# Designing a minibinder against a GNAT acetyltransferase

The target was a GNAT family acetyltransferase from an unclassified Clostridium.

Target sequence: MRDEMDRNYRLEPAGEGQVSSFIAVIKERIAWMEQMGMHQWNDEEYLDFYSEEYFAEHARNGRLFFLMRGADIAGAAALLESDERWDGDRAYLYVHHLATRTGLAGKGAGQAFLKAIEEYARKQGKRGVRLDCQAENQALNRFYEKSGYRSVGEAFTAGDYVGIRKVLEFAEENGKKEVGGGIKRQNEKTGNGKNEREGWKEKPGRKDRKKTAEEYYGL

Starting binder sequence: MFDFDKILEGKSYDELFEIAKESYLKFGGIKPSKAKRVESLKYNFTKEFLKLFIIRVLERYEEKIKKQ

A model of the two together, with the target as the first chain:
């Protein structure tokens, strides 16, 4: 039964004392994207908005998580209970800042991260998982679609970001949660509002060779 | 020193974001040409954190001019 494919990733909370380790994953991803010519943010601009204080607040509220592989940090994400890009529905878990370590791109870590997040969301009694990503990033959109996520509504514009909201709705097999005959009602209406962009995947247009999105986002 | 928590109390998300954006563009040392990039961050913060961000920007600016 046991083989190499049985190596498990798991989700673990990141506490206030681990905020610097959380930020290190983000910085590594930003530096790698910059090295690959993907000029979205430099470290200074990103960390002005998403400072230690920003992440410490999320850590204090139990919202920061690592993806662990054994004793090693394989990724980082913030999991929020509401999202201003959506309708505030606390029945969903909202994914932000989703990132894997750079050496894991294209090795299934991104899908493992999403599955760990989904398992956590089920344990929290959530009806599904919501996020947004850049609407024109084909590889990233395919990554989420392959992972069972569907686009919701039209693309939206916020400054220079054009995003598309995505959701995975859980089917209730046990416990008889009312999935409400709305399973086939165009899942795009669940949640309304918007999801903050998860992780990072902006694409400057001037040099987007290497949108190795699925491998990067081996997210 | 003003009581920023009291001044920001009761404001909507959109109001807080505009204040945060304008504070950052005016006092955060970033060029006005970055306004669209800053706008792209709307809804990435909680209301509580927008207040902390505003305060941090203003405090850093105060320290900057004291160093003159």
């Amino acid at each position: 039964m046991r083989d190499e494919m049985d190596r498990n990733y798991r989700l673990e909370p990141a506490g206030e004392g681990q905020v610097s380790s959380f930020i290190a994953v983000i910085k590594e991803r930003i530096a790698w994207m910059e090295q690959m010519g993907m000029h979205q943010w430099n470290d200074e601009e990103y960390l002005d908005f998403y400072s230690e204080e920003y992440f410490a607040e999320h850590a204090r509220n139990g919202r920061l998580f690592f993806l662990m592989r054994g004793a090693d940090i394989a990724g980082a994400a913030a999991l929020l209970e509401s999202d201003e890009r959506w309708d505030g529905d606390r029945a969903y878990l909202y994914v932000h800042h989703l990132a894997t370590r750079t050496g894991l791109a294209g090795k299934g870590a991104g899908q493992a991260f999403l599955k760990a997040i989904e398992e956590y969301a089920r344990k929290q009694g959530k009806r599904g998982v919501r996020l947004d990503c850049q609407a024109e990033n084909q590889a990233l959109n395919r990554f989420y679609e392959k992972s069972g996520y569907r686009s919701v509504g039209e693309a939206f514009t916020a400054g220079d970001y054009v995003g598309i909201r995505k959701v995975l709705e859980f089917a209730e097999e046990n416990g008889k949660k009312e999935v409400g005959g709305g399973i086939k009602r165009q899942n795009e209406k669940t949640g309304n509002g918007k999801n903050e962009r998860e992780g990072w995947k902006e694409k400057p247009g001037r040099k987007d060779r290497k949108k190795t999105a699925e491998e990067y986002y081996g997210l | 020193m003003f009581d920023f928590d009291k001044i920001l109390e009761g404001k909507s998300y959109d109001e807080l974001f505009e204040i945060a954006k304008e504070s950052y563009l005016k006092f955060g040392g970033i060029k006005p040409s970055k306004a669209k990039r800053v706008e792209s961050l709307k809804y990435n913060f909680t209301k509580e954190f927008l207040k902390l961000f505003i305060i941090r920007v203003l405090e850093r600016y105060e320290e900057k001019i004291k160093k003159q």

Every structure and binding effect described here was computed rather than measured.

## 1. S40Y

S40Y, in helix 3 of the binder, scored below the starting design. A small hydroxyl side chain became a bulky aromatic one. Neither design could be placed reliably on the target, so no contact explained the drop, and the start remained the best design so far.

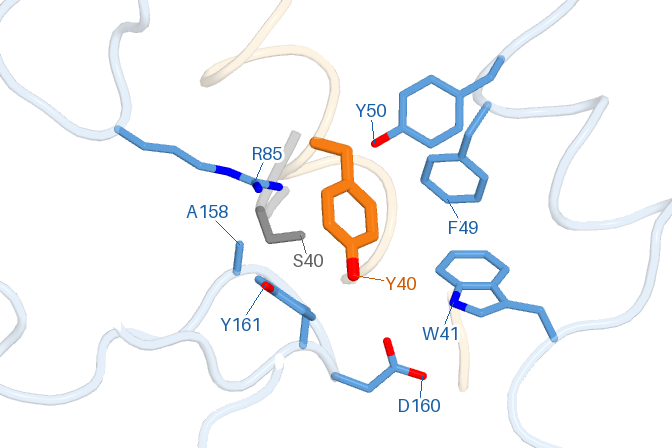
S40Y, with the old binder laid onto the new pose: old side chain gray, new one orange, and target residues, including Phe49, Tyr50 and Asp160, blue. Only one of the repeated predictions is pictured each time, with dashes for its possible hydrogen bonds; the text follows the consensus of the predictions, so the two can differ.

## 2. Y24N

In the binder's helix 2, Y24N also scored below the start. Asparagine could still form hydrogen bonds but lacked the aromatic ring. With the binding mode uncertain, the loss could not be tied to the interface.

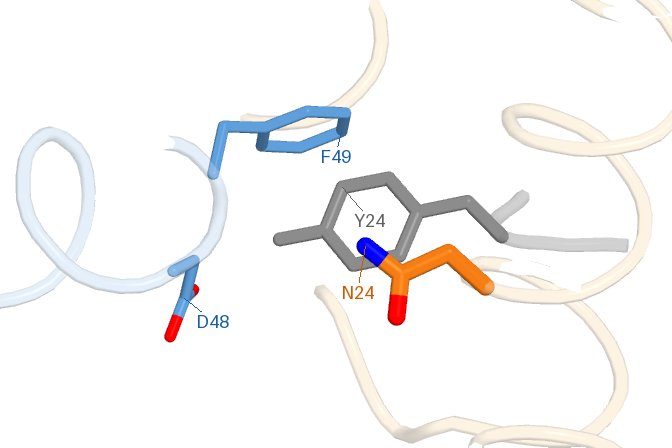
Y24N beside target Asp48 and Phe49.

## 3. L52N

The helix 4 mutant L52N scored about level with the start and was not kept. Exchanging a hydrophobic side chain for a polar amide left the binder's position unresolved.

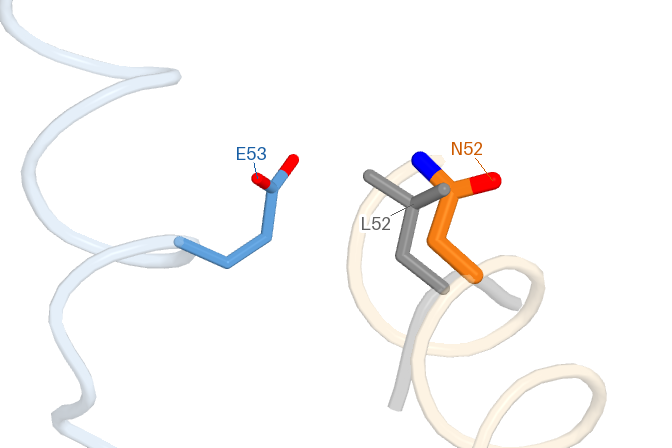
L52N with target Glu53.

## 4. E39W

With E39W in helix 3, the binder scored below the start. A negative charge gave way to a large indole ring, but there was no dependable complex to show which change mattered.

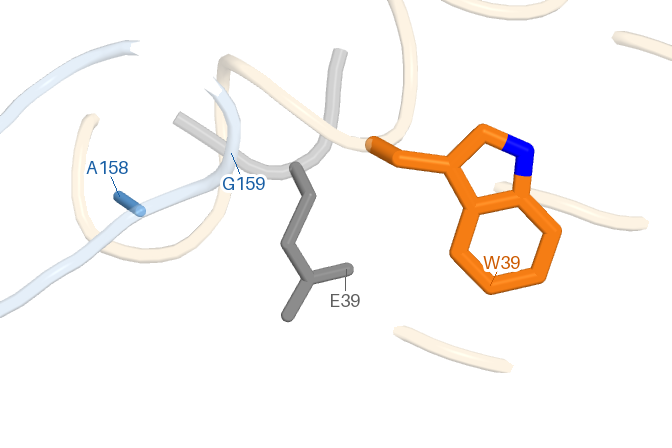
E39W near target Ala158 and Gly159.

## 5. R37L

R37L, in the same helix, scored below the starting design. Leucine had neither the charge nor the hydrogen-bonding side chain of arginine, although no lost target partner could be identified at this stage.

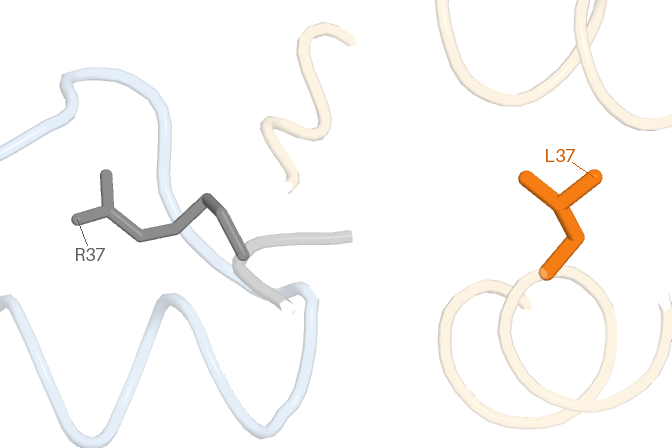
R37L, with the old binder laid onto the new pose and no target residue close enough to draw.

## 6. E39V

Another mutation at binder position 39, E39V, scored below the start. Since nonpolar residues of very different sizes both lost ground, glutamate's charge or polarity may have been useful in helix 3. No reliable contacts were available to support that inference.

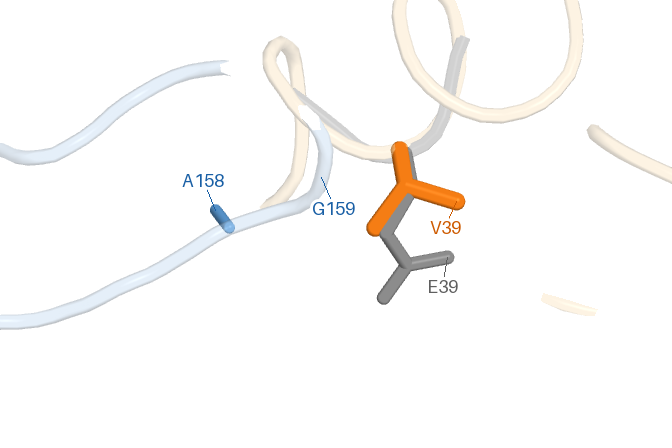
E39V near target Ala158 and Gly159.

## 7. L41G

The L41G mutant scored below the start. Glycine removed a hydrophobic side chain from helix 3 and may have loosened the helix, but the placement on the target stayed too uncertain to establish a cause.

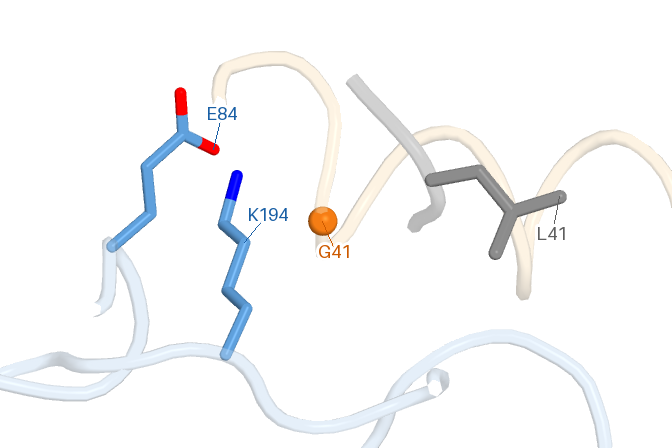
L41G with target Glu84 and Lys194, the old binder laid onto the new pose.

## 8. R56T

R56T, in helix 4, scored on a par with the start and was set aside. Replacing a long, positive side chain with a short, neutral one did not settle how the binder docked.

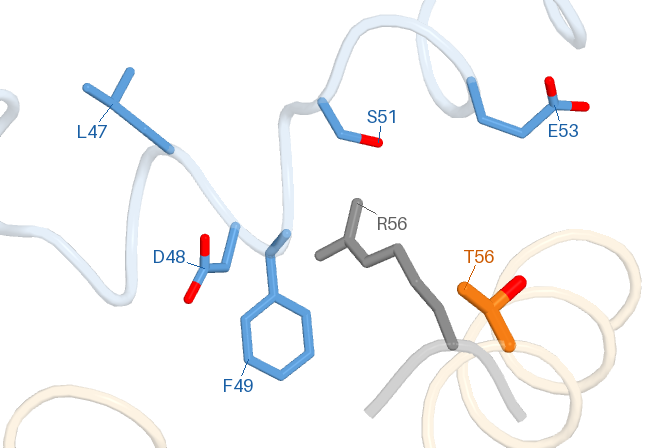
R56T with target residues including Asp48, Phe49 and Ser51.

## 9. T46M

In the binder loop between helices 3 and 4, T46M scored below the start. Methionine was longer than threonine and had no hydroxyl. The predicted complex remained ambiguous and offered no explanation.

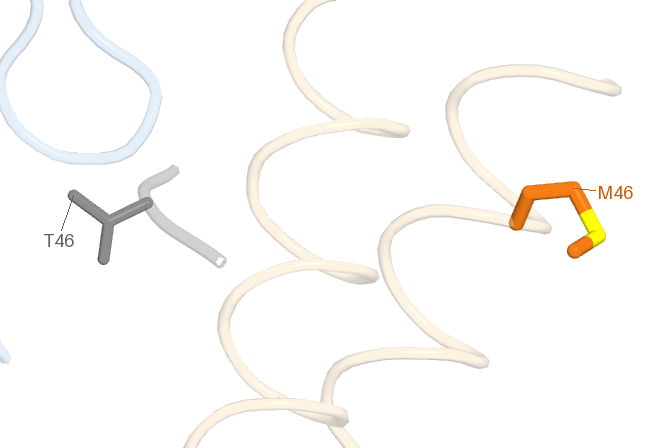
T46M, with the old binder laid onto the new pose and no target residue within drawing range.

## 10. K36S

The helix 3 mutation K36S scored about the same as the start. It shortened the side chain and removed a positive charge without yielding a clear binding mode, so binder Lys36 stayed.

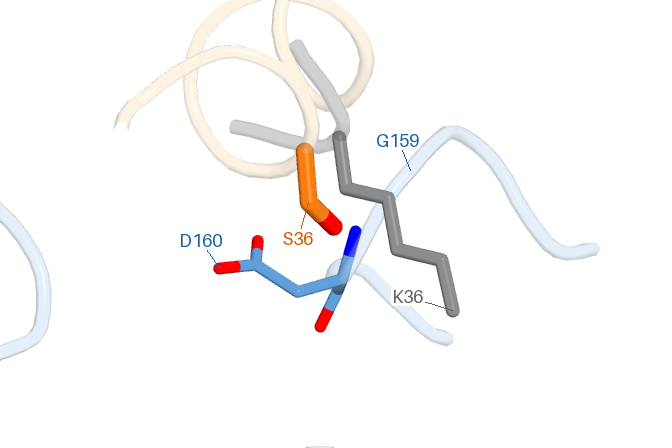
K36S beside target Gly159 and Asp160.

## 11. N44H

N44H, in the loop after helix 3, scored roughly even with the start and was dropped. An imidazole replaced an amide, keeping the position polar, and the docking remained uncertain.

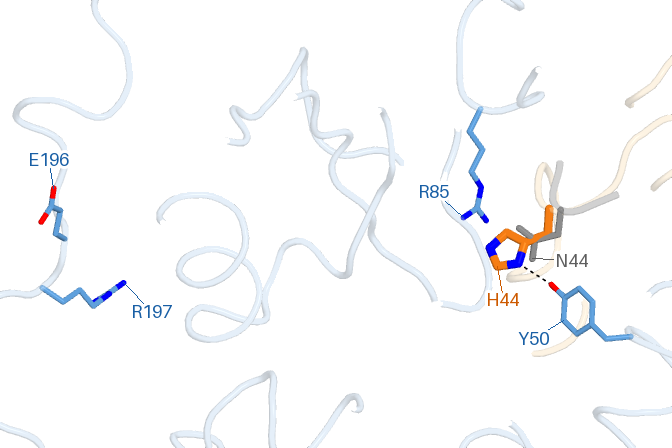
N44H with target Tyr50, Arg85, Glu196 and Arg197.

## 12. Y43F

At the neighboring loop position, Y43F scored below the start. Only a hydroxyl was removed, which suggested that this group was useful, though no partner for it could be assigned.

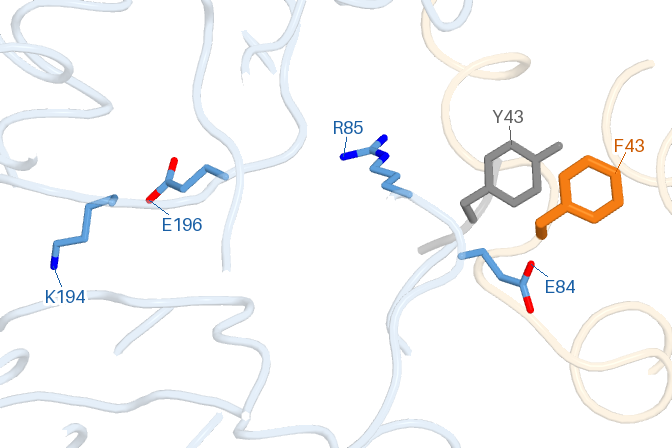
Y43F with target Glu84, Arg85, Lys194 and Glu196.

## 13. K36A

K36A scored about level with the start and was not adopted. Alanine generally suits a helix better than serine, yet neither replacement in helix 3 gave the binder a defined place on the target.

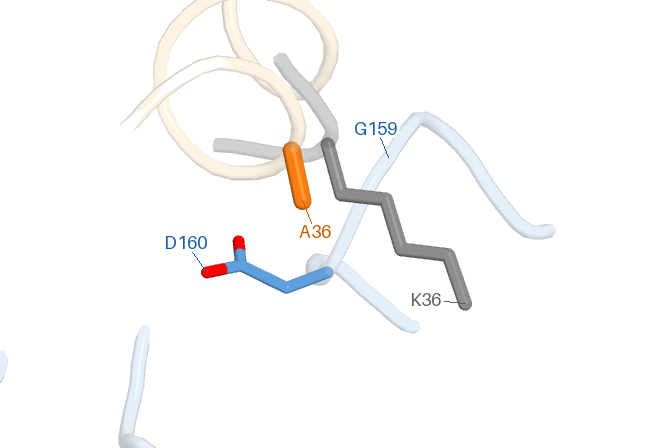
K36A beside target Gly159 and Asp160.

## 14. N44W

The loop mutant N44W scored about the same as the start. Whereas binder Asn44 had no assignable contacts, Trp44 lay against target Arg85. Indole rings often pair well with arginine, but this contact brought no clear predicted benefit, and the unmutated sequence remained the best design so far.

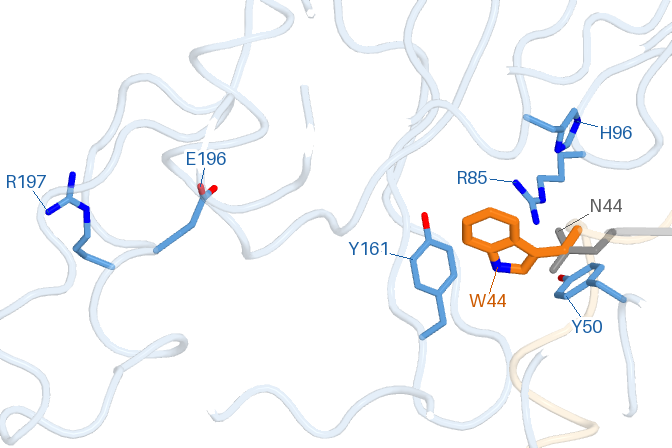
N44W with target residues including Tyr50, Arg85 and His96.

## 15. F49T

F49T, in the binder's helix 4, scored far above the start and became the best design so far. With phenylalanine here, the binder had no reliable placement. With threonine it adopted a defined pose, in which Thr49 nestled against Tyr54, Glu57 and His58 on a target helix.

That partly polar patch may have accommodated a compact side chain, bearing both a methyl and a hydroxyl, more readily than a large phenyl ring. Relief of crowding was a plausible reading, although the uncertain starting complex could not demonstrate a clash.

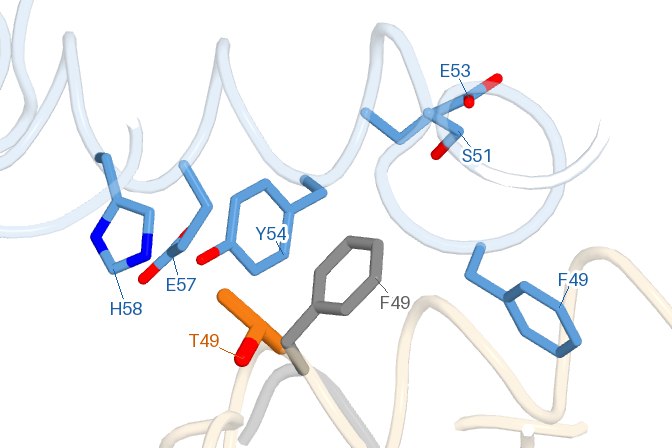
Binder mutation F49T with target residues including Tyr54, Glu57 and His58.

## 16. Y24L

Adding Y24L in helix 2 gave a mutant that scored below F49T alone. Binder Tyr24 had hydrogen-bonded to target Asp48 while resting against target Phe49. Leucine kept the nonpolar contact but could not supply the hydrogen bond.

The binder also shifted. Its Lys34 no longer packed against target Glu45, its Arg37 left target Phe49, and its Arg56 lost a salt bridge to target Asp48. Tyrosine therefore seemed to help hold the pose by combining a ring with a hydroxyl, a combination that asparagine had also lacked. Tyr24 was retained.

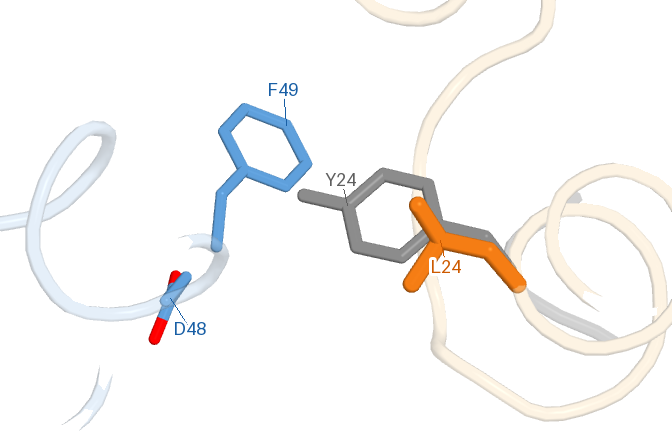
Y24L beside target Asp48 and Phe49.

## 17. L41Y

With L41Y added in helix 3, the binder scored above F49T alone, and the mutation was kept. Binder Leu41 had contacted target Phe49 and Tyr50. Tyr41 preserved that packing, extended it to target Glu45, and formed a hydrogen bond to Glu45 as well as a backbone hydrogen bond with Tyr50. Its ring probably suited the aromatic patch while its hydroxyl served the acidic edge.

Nearby, binder Ser40 gained a hydrogen bond to the backbone of target Asp160, and binder Tyr43 gained a backbone hydrogen bond with target Arg85 and contact with Ala158. In exchange, binder Lys34 lost its salt bridge to target Glu45, and binder Arg37 lost contact with target Trp41 and Phe49. The improvement may have reflected this whole rearrangement.

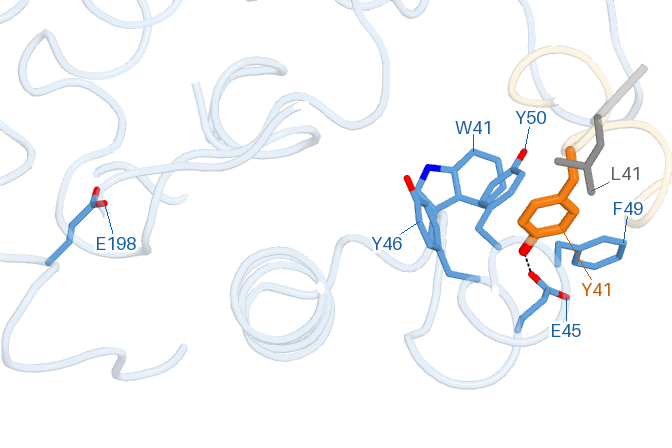
L41Y with target residues including Glu45, Phe49 and Tyr50.

## What the predictions favored

The best design overall was F49T+L41Y, which scored far above the start and had a confidently predicted interface.

Final binder sequence: MFDFDKILEGKSYDELFEIAKESYLKFGGIKPSKAKRVESYKYNFTKETLKLFIIRVLERYEEKIKKQ

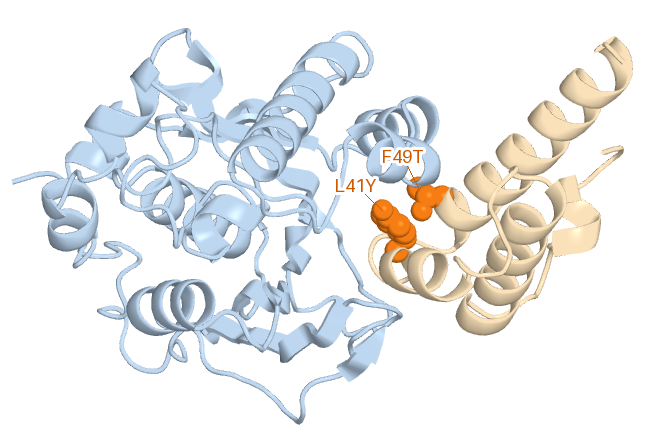
The final complex, with the target pale blue, the binder pale orange and the side chains changed by F49T+L41Y as orange spheres.

In the modelled complex, target Phe49 was surrounded by binder Tyr24, Val38, Tyr41, Phe45 and Phe53, with Tyr41 and Phe45 also covering target Tyr50. Salt bridges flanked this aromatic center: binder Lys36 and Arg37 paired with target Asp160, Arg37 also with target Glu45, and binder Arg56 and Arg60 with target Asp48. In the binder loop, Tyr43 lay against target Glu84, Arg85 and Ala158, while Asn44 hydrogen-bonded to target Tyr50 and His96. Mutations at binder positions 36, 44, 52 and 56 had made little difference, but they were tried only on the poorly placed starting design, so their tolerance in the final interface remained unknown.

Above all, the predictions favored compact, polar threonine over bulky phenylalanine at binder position 49. They also favored tyrosines at binder positions 24 and 41, each able to touch target Phe49 while hydrogen-bonding to an acidic neighbor. They disfavored leucine or asparagine at position 24 and glycine at 41. With less structural support, they also argued against nonpolar replacements for binder Arg37 and Glu39, larger side chains at Ser40 and Thr46, and removal of the Tyr43 hydroxyl.